The target was a DUF1464 domain-containing protein from Candidatus Altarchaeales, or possibly a single domain of it: MLTIGIDAGTSKWAISVLEEYKEKGKTKTKFKFETTIPTKEVKSNVNALINLIENFNADCITLPSGYGLPLKHISELNDDDLFKISFKNKDEKESIGIRKFLSEAKKRKFNGYIIPSVKHLPTVENFKKVNVVDLGTSDKLCSAVYALSLSKNFKAEKIILAEIGYGFNAFLKICDGKICDGIGGTIASSGFLAHGRTDSEINWNADKFSGGVLSILKSRSILKSHSISNSFEIHGQSERNSEVMIKQKGATEEFFENYKNIENGNLAYNYFIDGIIKDISALSDSKISKIYLCGKISGFVESEIKEGLERKFERIFVTKNIEKNVKGTNWSSASRGGAILANGINKGKFKNLTDWMEIKDAKGDIFDYVFV

The starting design was a 63-residue minibinder: SVEEVEKKYRKLMKNPDATASDYFEMMEEINEEIALTDDEKDIELLEKMDKKVLARYFRAQRR

This is the structural model for those sequences.
């Protein structure tokens, strides 16, 4: 059995191919093929990615699903569904390329599924869904599947999973092996390249608001400007944000290595760390002592996060980066989690895990409980 | 072995007649060797080769 997970990111896509096989009468799994592709290359040549995936003749594929749907085969996908996945109409330009990819996957008749987000899960109480569309996007759900797949007793796991990538931060709470709460990227503490939680008065009064923590390093506040024309010129580059994000990957690593020597670097770094500590703290309770980290930025900040939590709560946390000390770098927790989820959907070794997480029981849509 | 995979890679990258299928097969061989190899430096080398082959695969699919 071959299954595929696909993580469609802002800077790159990750593909993981999971093989389930028998060895000496035992069912085993391995990642047969893993690769990452720059998002720009996917957008300019989606058919090359489609052909790459077809070469495996996979038994089941979990497709990039954005804000997610209850489990749905690609053959049943319509334009209303595509809007719910992306928050973009058919005619709107997309930054990641998910809509174009899904259109081609449907034409090629992939045995593939759109998967839910955290908001769609019955394991999350309904009052936590009020006035949010993002409690953790479908890729964060996949990261949780991967995290739990590492446990010998996933039904007992009590974890906060923090995904700290180049773009958004996101935080999921796991109660006895089920996702029970989340803080999605659009309302979580700001990531480095992607804007998150911001004062509602600023959001209401600002036309152009770009970047995450990186904006502290580059921009002057429009509200502090003495010249509107100067501020307008700085903010007039909003159409280039996706290009800036792609080009800033090297600058991201340089910031985290050298922030003390950068103008506003300490301010930006402390703001970033403080926000992560606050979000983990908001999900934490007396039963949580495991903090799992994933995402490409997590390695730069894991010690600071651990120390900050231990200082705040006056107790020791077991902090584990689930991507560290693992073979290879051409994958993400979401791409591996997607392949594992596809295995579970296809009644493989991971069926018991994905059934326990109640992923097949997902219902509703991202507009449920929105009372604005 | 890692040495045998690297030899095949170098020969392929110099072949002006290489096809998308040739590049896909090379990526499969590289990924199989990554699964068999525990040395971190060898894995880094294999991943670098894989990325270069992937770029050639994408170019071969254009037009």
């Amino acid at each position: 059995m071959l299954t595929i997970g696909i993580d469609a990111g802002t800077s790159k896509w990750a593909i993981s191919v999971l093989e389930e096989y028998k060895e000496k009468g035992k069912t085993k799994t391995k990642f047969k093929f893993e690769t990452t592709i720059p998002t720009k290359e996917v957008k300019s040549n989606v058919n090359a990615l489609i052909n790459l995936i077809e070469n495996f003749n996979a038994d089941c594929i979990t497709l990039p699903s954005g804000y997610g749907l209850p489990l749905k085969h690609i053959s049943e996908l319509n334009d209303d569904d595509l809007f719910k996945i992306s928050f973009k109409n058919k005619d709107e330009k997309e930054s990641i390329g998910i809509r174009k990819f899904l259109s081609e996957a449907k034409k090629r008749k992939f045995n593939g599924y759109i998967i839910p987000s955290v908001k769609h899960l019955p394991t999350v109480e309904n009052f936590k869904k009020v006035n949010v569309v993002d409690l953790g996007t479908s890729d964060k759900l996949c990261s949780a599947v991967y995290a739990l797949s590492l446990s010998k007793n996933f039904k007992a796991e009590k974890i906060i999973l923090a995904e700290i990538g180049y773009g958004f931060n996101a935080f999921l709470k796991i109660c006895d092996g089920k996702i029970c709460d989340g803080i999605g990227g659009t309302i979580a503490s700001s990531g480095f390249l992607a804007h998150g939680r911001t004062d509602s008065e600023i959001n209401w009064n600002a036309d152009k608001f770009s970047g995450g923590v990186l904006s502290i390093l580059k921009s002057r506040s429009i509200l502090k400007s003495h010249s509107i024309s100067n501020s307008f010129e700085i903010h007039g580059q909003s159409e280039r944000n996706s290009e800036v994000m792609i080009k800033q990957k090297g600058a991201t690593e340089e910031f985290f290595e050298n922030y003390k020597n950068i103008e506003n670097g300490n301010l930006a770094y402390n703001y970033f760390i403080d926000g992560i500590i606050k979000d983990i703290s908001a999900l934490s309770d007396s039963k949580i002592s495991k903090i799992y980290l994933c995402g490409k930025i997590s390695g730069f900040v894991e010690s600071e996060i651990k120390e900050g939590l231990e200082r705040k709560f006056e107790r020791i946390f077991v902090t584990k980066n689930i991507e560290k000390n693992v073979k290879g770098t051409n994958w993400s927790s979401a791409s591996r989690g997607g392949a594992i989820l596809a295995n579970g959907i296809n009644k493989g070794k991971f069926k018991n895990l994905t059934d326990w997480m109640e992923i097949k029981d997902a219902k509703g849509d991202i507009f449920d409980y929105v009372f604005v | 072995s890692v040495e045998e995979v690297e030899k095949k890679y170098r020969k392929l990258m110099k072949n002006p007649d290489a096809t998308a299928s040739d590049y896909f097969e090379m990526m499969e061989e590289i990924n199989e060797e990554i699964a068999l190899t525990d040395d971190e430096k060898d894995i880094e080398l294999l991943e670098k080769m894989d990325k270069k082959v992937l770029a050639r695969y994408f170019r071969a699919q254009r037009r």

The site on the target comprised a strand segment from K30 to I37, a largely helical stretch from E41 to F56, and a loop from K327 to N330. The binder laid its second and third helices across this surface, with the turn between them at target K327. Every structure and binding outcome described here was computed rather than measured. Each trial was compared with the baseline, the best design up to that point.

The first trial modeled E47D, which appeared to impair binding severely. Binder E47, on the third helix, had rested against target G328 and T329 and hydrogen-bonded to T329, including its backbone. Aspartate kept the charge but was one methylene shorter, and the variant could not be placed reliably on the target. The carboxylate probably needed the full reach of glutamate.

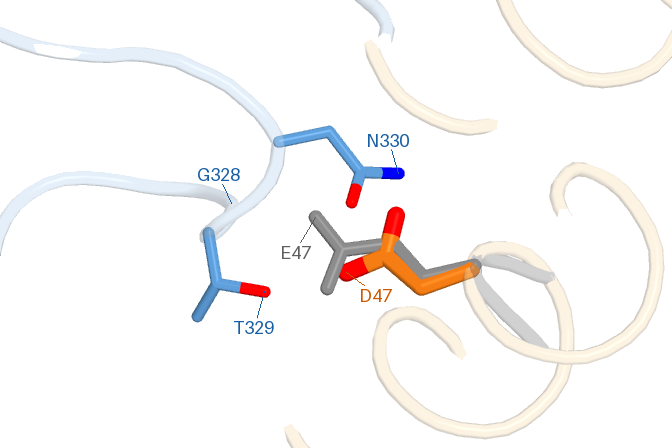
E47D, overlaid on the earlier pose, is shown by target G328, T329 and N330, with the old side chain gray, the new one orange and target residues blue. Here and below, any dashes link polar atoms that lie close in one sampled model; some don't hold up in repeat predictions, and the text doesn't count them.

If D50L were made in the starting design, binding would probably be badly compromised. At this position on the binder's third helix, aspartate and leucine alike only grazed target E34, T35 and N330. The visible losses lay elsewhere: binder I34 and I43 no longer packed against target K327, and I34 lost its backbone hydrogen bond to it. The local contacts did not explain this shift.

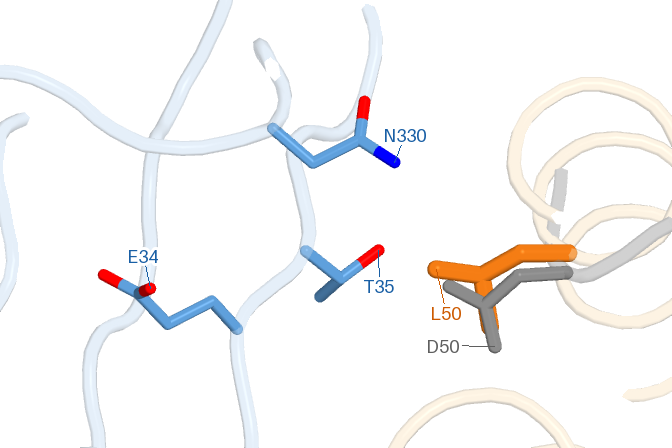
D50L is shown beside target E34, T35 and N330.

A35L was expected to come out far behind the baseline. Binder A35, at the end of the second helix, had hydrogen-bonded to target K327 through its backbone, and the leucine variant had no dependable binding arrangement. Since leucine offers the same backbone groups, that bond gave no clear reason for the result.

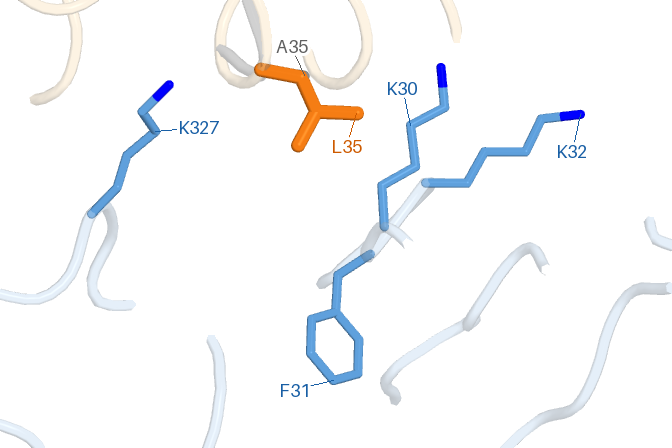
A35L is overlaid on the earlier pose near target K30, F31, K32 and K327.

Following E28D+K51Y, predicted binding was greatly reduced. On the binder's second helix, E28 had brushed target F33, and D28 brushed K32 as well. On the third, K51 had lightly touched target T36 and N330, whereas Y51 lightly touched T36 and P38. Such marginal contacts did not account for the loss, and neither edit could be singled out.

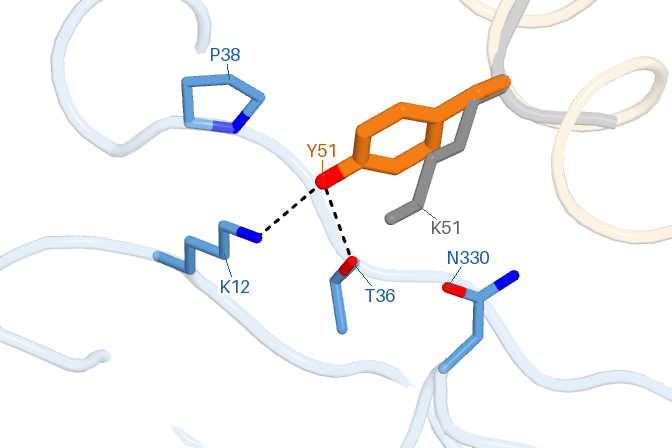
K51Y is shown with target K12, T36, P38 and N330.

E47L gave a binder that was likely much looser than the baseline, and its placement on the target was uncertain. A leucine side chain can pack against a loop, but it cannot make the hydrogen bonds that binder E47 made to target T329. Together with E47D, this suggested that the position needed both length and a polar tip.

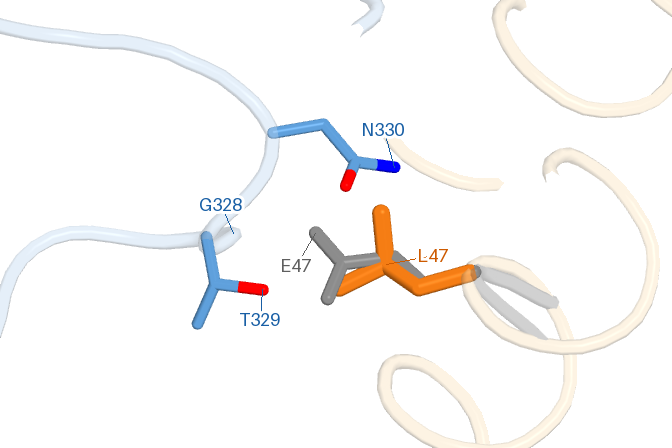
E47L is overlaid on the earlier pose at target G328, T329 and N330.

Versus the baseline, F24T+F58T was probably the far weaker binder. Binder F24 had covered target L52, N55 and F56, while binder F58 had nestled among target I37, E41, N45, A48 and L49. With both rings gone, no convincing complex emerged. Threonine offers much less nonpolar surface and is less comfortable in a helix, so either edit, or both, might have been responsible.

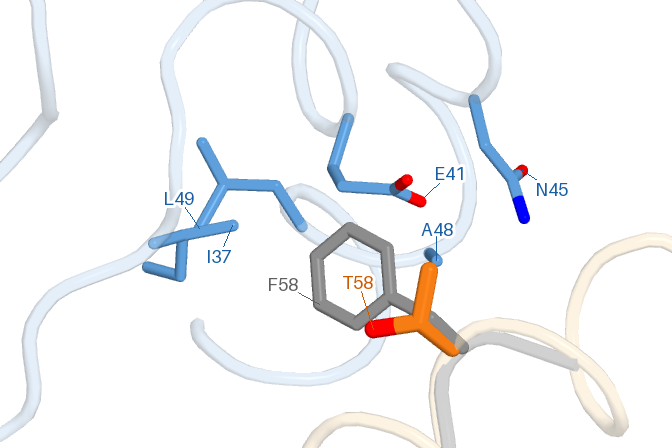
F58T is overlaid on the earlier pose among target I37, E41, N45, A48 and L49.

When I34A+E47F was modeled, it appeared to weaken binding drastically. Binder I34 had lain against target K327 and bonded to it through the backbone. Alanine removed most of that packing surface, while phenylalanine removed the carboxylate that engaged target T329. Both edits thus bore on the same target loop, and with the binder's position left unresolved, their effects could not be separated.

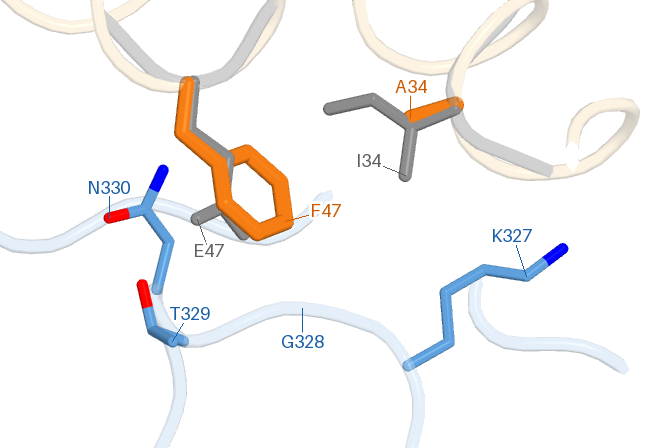
I34A+E47F is overlaid on the earlier pose along target K327, G328, T329 and N330.

If Q61N were made, binding would probably be improved, and this variant became the baseline. Near the end of the binder's third helix, Q61 had packed against target A48 and N51 and hydrogen-bonded to N51. Asparagine gave up the packing on N51 but kept the other two contacts, and binder E28 newly settled against target F33. The shorter amide may have let the binder seat itself better while preserving the hydrogen bond.

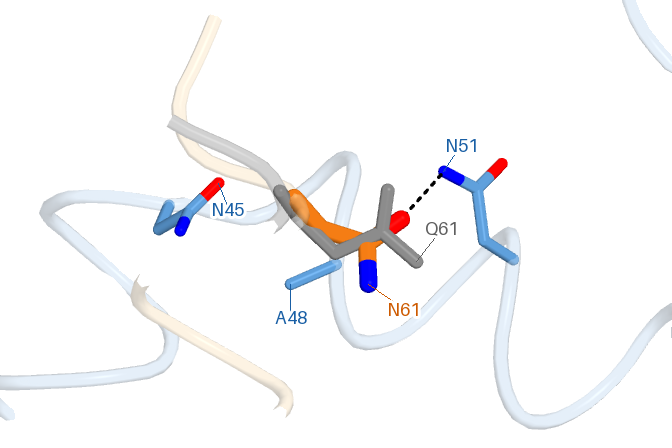
Q61N is shown with target N45, A48 and N51.

D50Q+N61Q was expected to fall well short of the new baseline. Binder D50 had only skimmed the target, whereas N61 had engaged target A48 and N51, and the variant gave no trustworthy complex. Restoring Q61 undid the previous gain, but the starting design had docked with that residue. Glutamine at binder position 50 therefore probably contributed, for reasons the contacts left open.

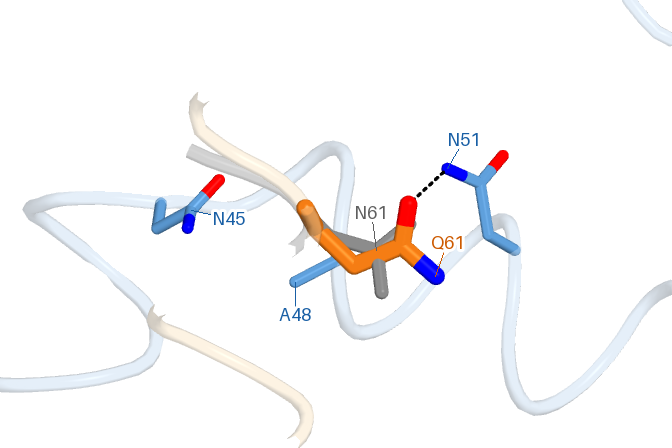
N61Q is shown near target N45, A48 and N51.

After Y57N+R62Y, predicted binding dropped sharply and the binder had no well-defined place on the target. Binder Y57 had packed against target L52 and hydrogen-bonded to the L52 backbone and to N55. Asparagine remained polar but lacked the ring and the reach. Binder R62, just past the third helix, only grazed target S44 and N45 in this baseline, so losing Y57 was the likelier cause, though the trial did not isolate it.

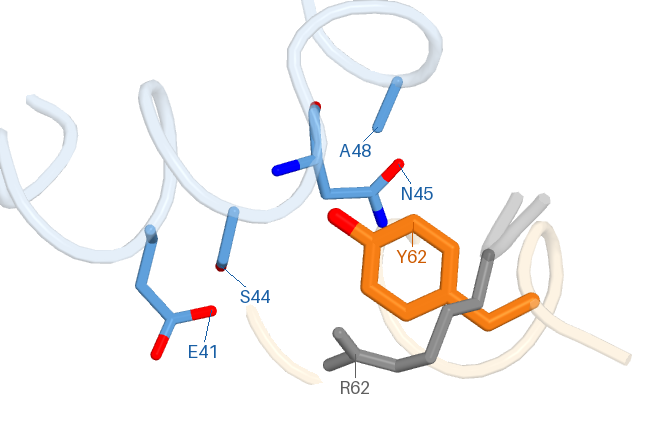
R62Y is overlaid on the earlier pose beside target E41, S44, N45 and A48.

The A35E variant was likely a much looser binder than the baseline. Glutamate kept the backbone hydrogen bond to target K327 but formed no salt bridge with it, and binder E28 lost its packing on target F33. The added charge apparently found no useful partner, although this hardly explained so large a decline.

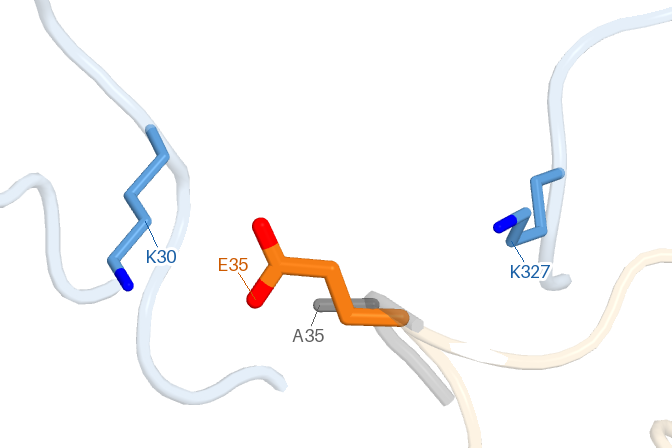
A35E is shown with target K30 and K327.

Compared with the baseline, which now carried N61, D50L was probably the stronger binder, and it was carried forward. As before, both residues at binder position 50 made only glancing contact with target E34, T35 and N330, but this time the contacts with target K327 survived. Removing a carboxylate near target E34 may have helped, yet that could not be the whole reason, since the same edit had fared badly alongside Q61. Its predicted value depended on the rest of the binder.

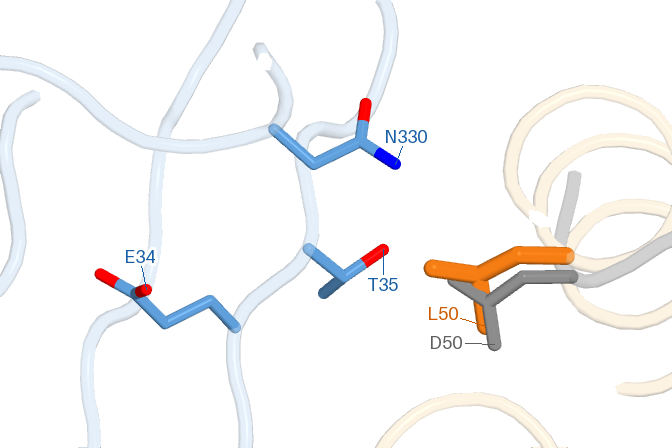
D50L is shown next to target E34, T35 and N330.

Modeling F24L suggested that it impaired binding. Where binder F24 had spanned target L52, N55 and F56, leucine packed against N55 alone, and binder Y57 also lost its hydrogen bond to N55. Nonpolar character was apparently not enough: the broad ring seemed necessary to reach the two hydrophobic target residues.

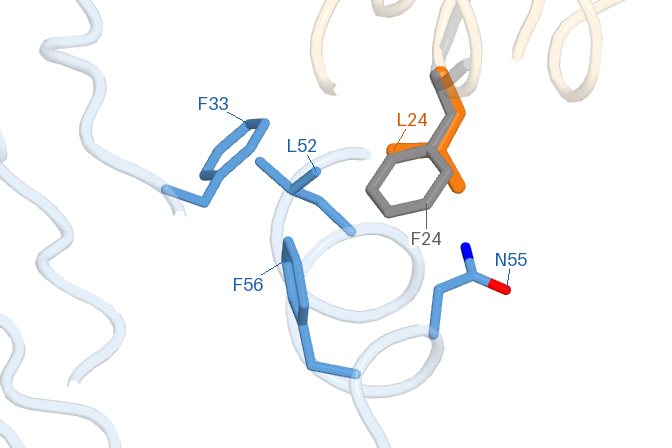
F24L is shown against target F33, L52, N55 and F56.

Were L50N+L54F made, binding would probably be heavily compromised. Binder L54, on the third helix, had packed against target I37, while L50 lay at the fringe of contact, and the variant could not be docked with any certainty. A ring may have crowded the space beside I37, and asparagine reversed the recent move to a nonpolar residue at position 50. Their separate effects remained unknown.

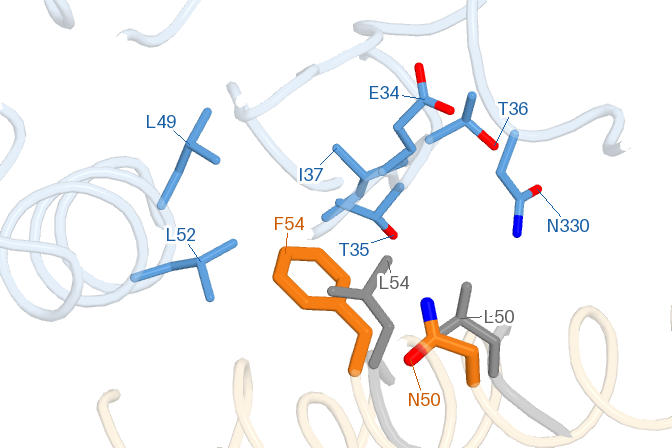
L50N+L54F is shown with target E34, T35, T36, I37, L49, L52 and N330.

A35L+K51E was expected to come out ahead of the baseline, and both edits were kept. Binder L35 preserved the backbone hydrogen bond to target K327. Binder K51 had sat close to the likewise positive target K12, whereas E51 made no lasting target contact, so relief of repulsion was a plausible benefit. A35L alone had done poorly in the starting design, but positions 50 and 61 had changed since then, and neither of the present edits could be credited by itself.

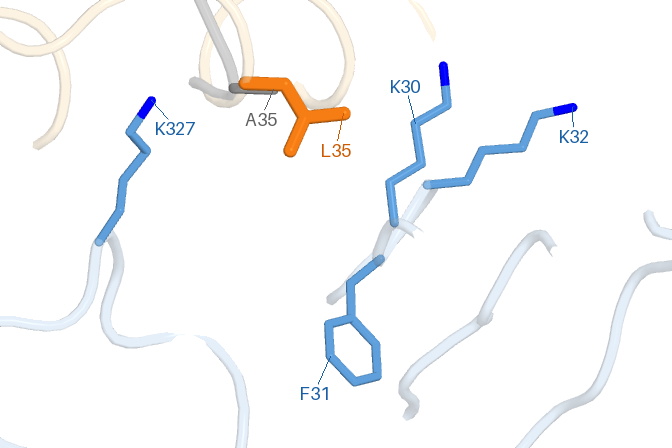
A35L is shown near target K30, F31, K32 and K327.

With M27Y+Y57F, predicted binding was much reduced, and no reliable arrangement was found. Binder M27, on the second helix, had lain against target F33, where a bulkier, stiffer tyrosine may have fitted poorly. At binder position 57, phenylalanine kept the ring but lacked the hydroxyl for hydrogen bonding near target L52 and N55. Either change could have accounted for the result.

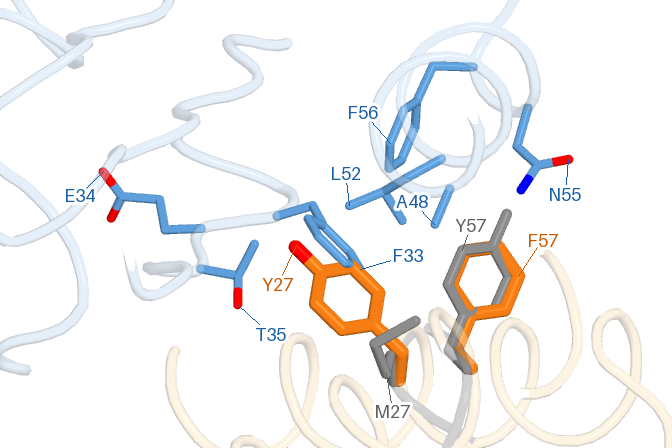
M27Y+Y57F is overlaid on the earlier pose by target F33, E34, T35, A48, L52, N55 and F56.

D38E gave a binder likely on par with the baseline, so D38 was retained. From the turn between the binder's second and third helices, either acid formed a salt bridge with target K327, and in the variant binder R62 also packed against target N45. A flexible lysine partner could presumably accommodate either length, in contrast to the target backbone that binder E47 had to reach.

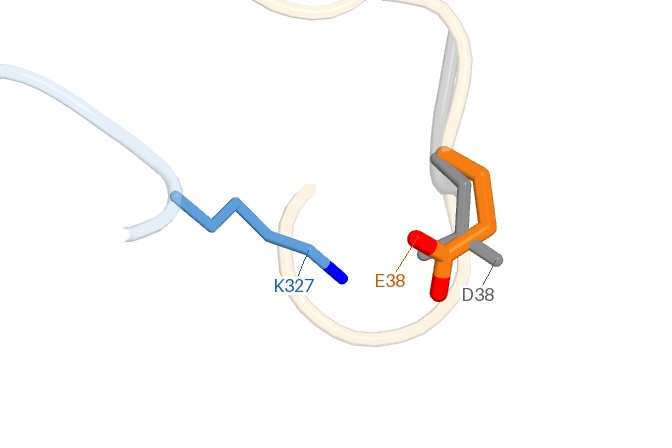
D38E is shown with target K327.

The best design overall carried A35L+D50L+K51E+Q61N. It had a confidently modeled interface and was predicted to bind far better than the starting design: SVEEVEKKYRKLMKNPDATASDYFEMMEEINEEILLTDDEKDIELLEKMLEKVLARYFRANRR

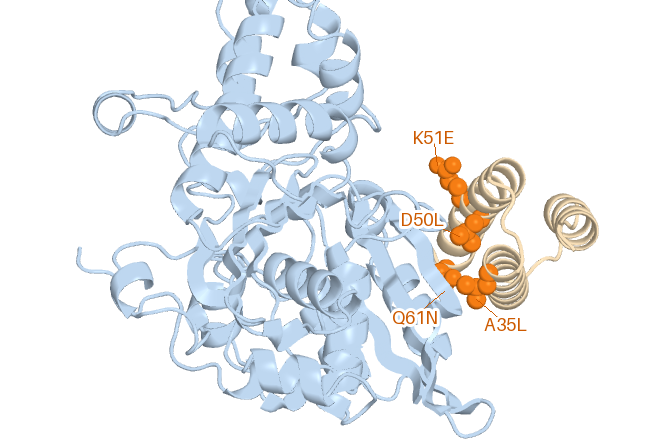
The whole final complex is shown with the target pale blue, the binder pale orange and the side chains that differ from the start as orange spheres.

Taken together, the predictions favored a binder that covered the target's hydrophobic helical face while holding its loop through polar contacts. On the helical face, this meant a broad ring at binder position 24 over target L52 and F56, along with the retained F58, L54 and Y57, the last supplying both packing and hydrogen bonds. Binder position 61 did best with a short amide facing target N51, and binder R62 paired with target E41 in the final model. Along the strand, binder M27, E28 and N31 lay against target F33, with N31 also bonding to the backbone of target E34.

At the loop, the models favored glutamate at binder position 47 for its reach to target T329. Target K327 was held by an acid of either length at binder position 38, by packing from binder I34 and I43, and by the backbone of binder residues 34, 35 and 37.

The predictions argued against shortening binder E47 or making it nonpolar, shrinking F24, and placing glutamate at position 35. Replacing binder M27, I34, L54, Y57 or F58 also looked risky, although each was changed only alongside another edit. A positive charge near target K12 was probably best avoided. Leucine at binder positions 35 and 50 was favored only in the company of other changes, so edits at these margins needed to be judged in the design that would carry them.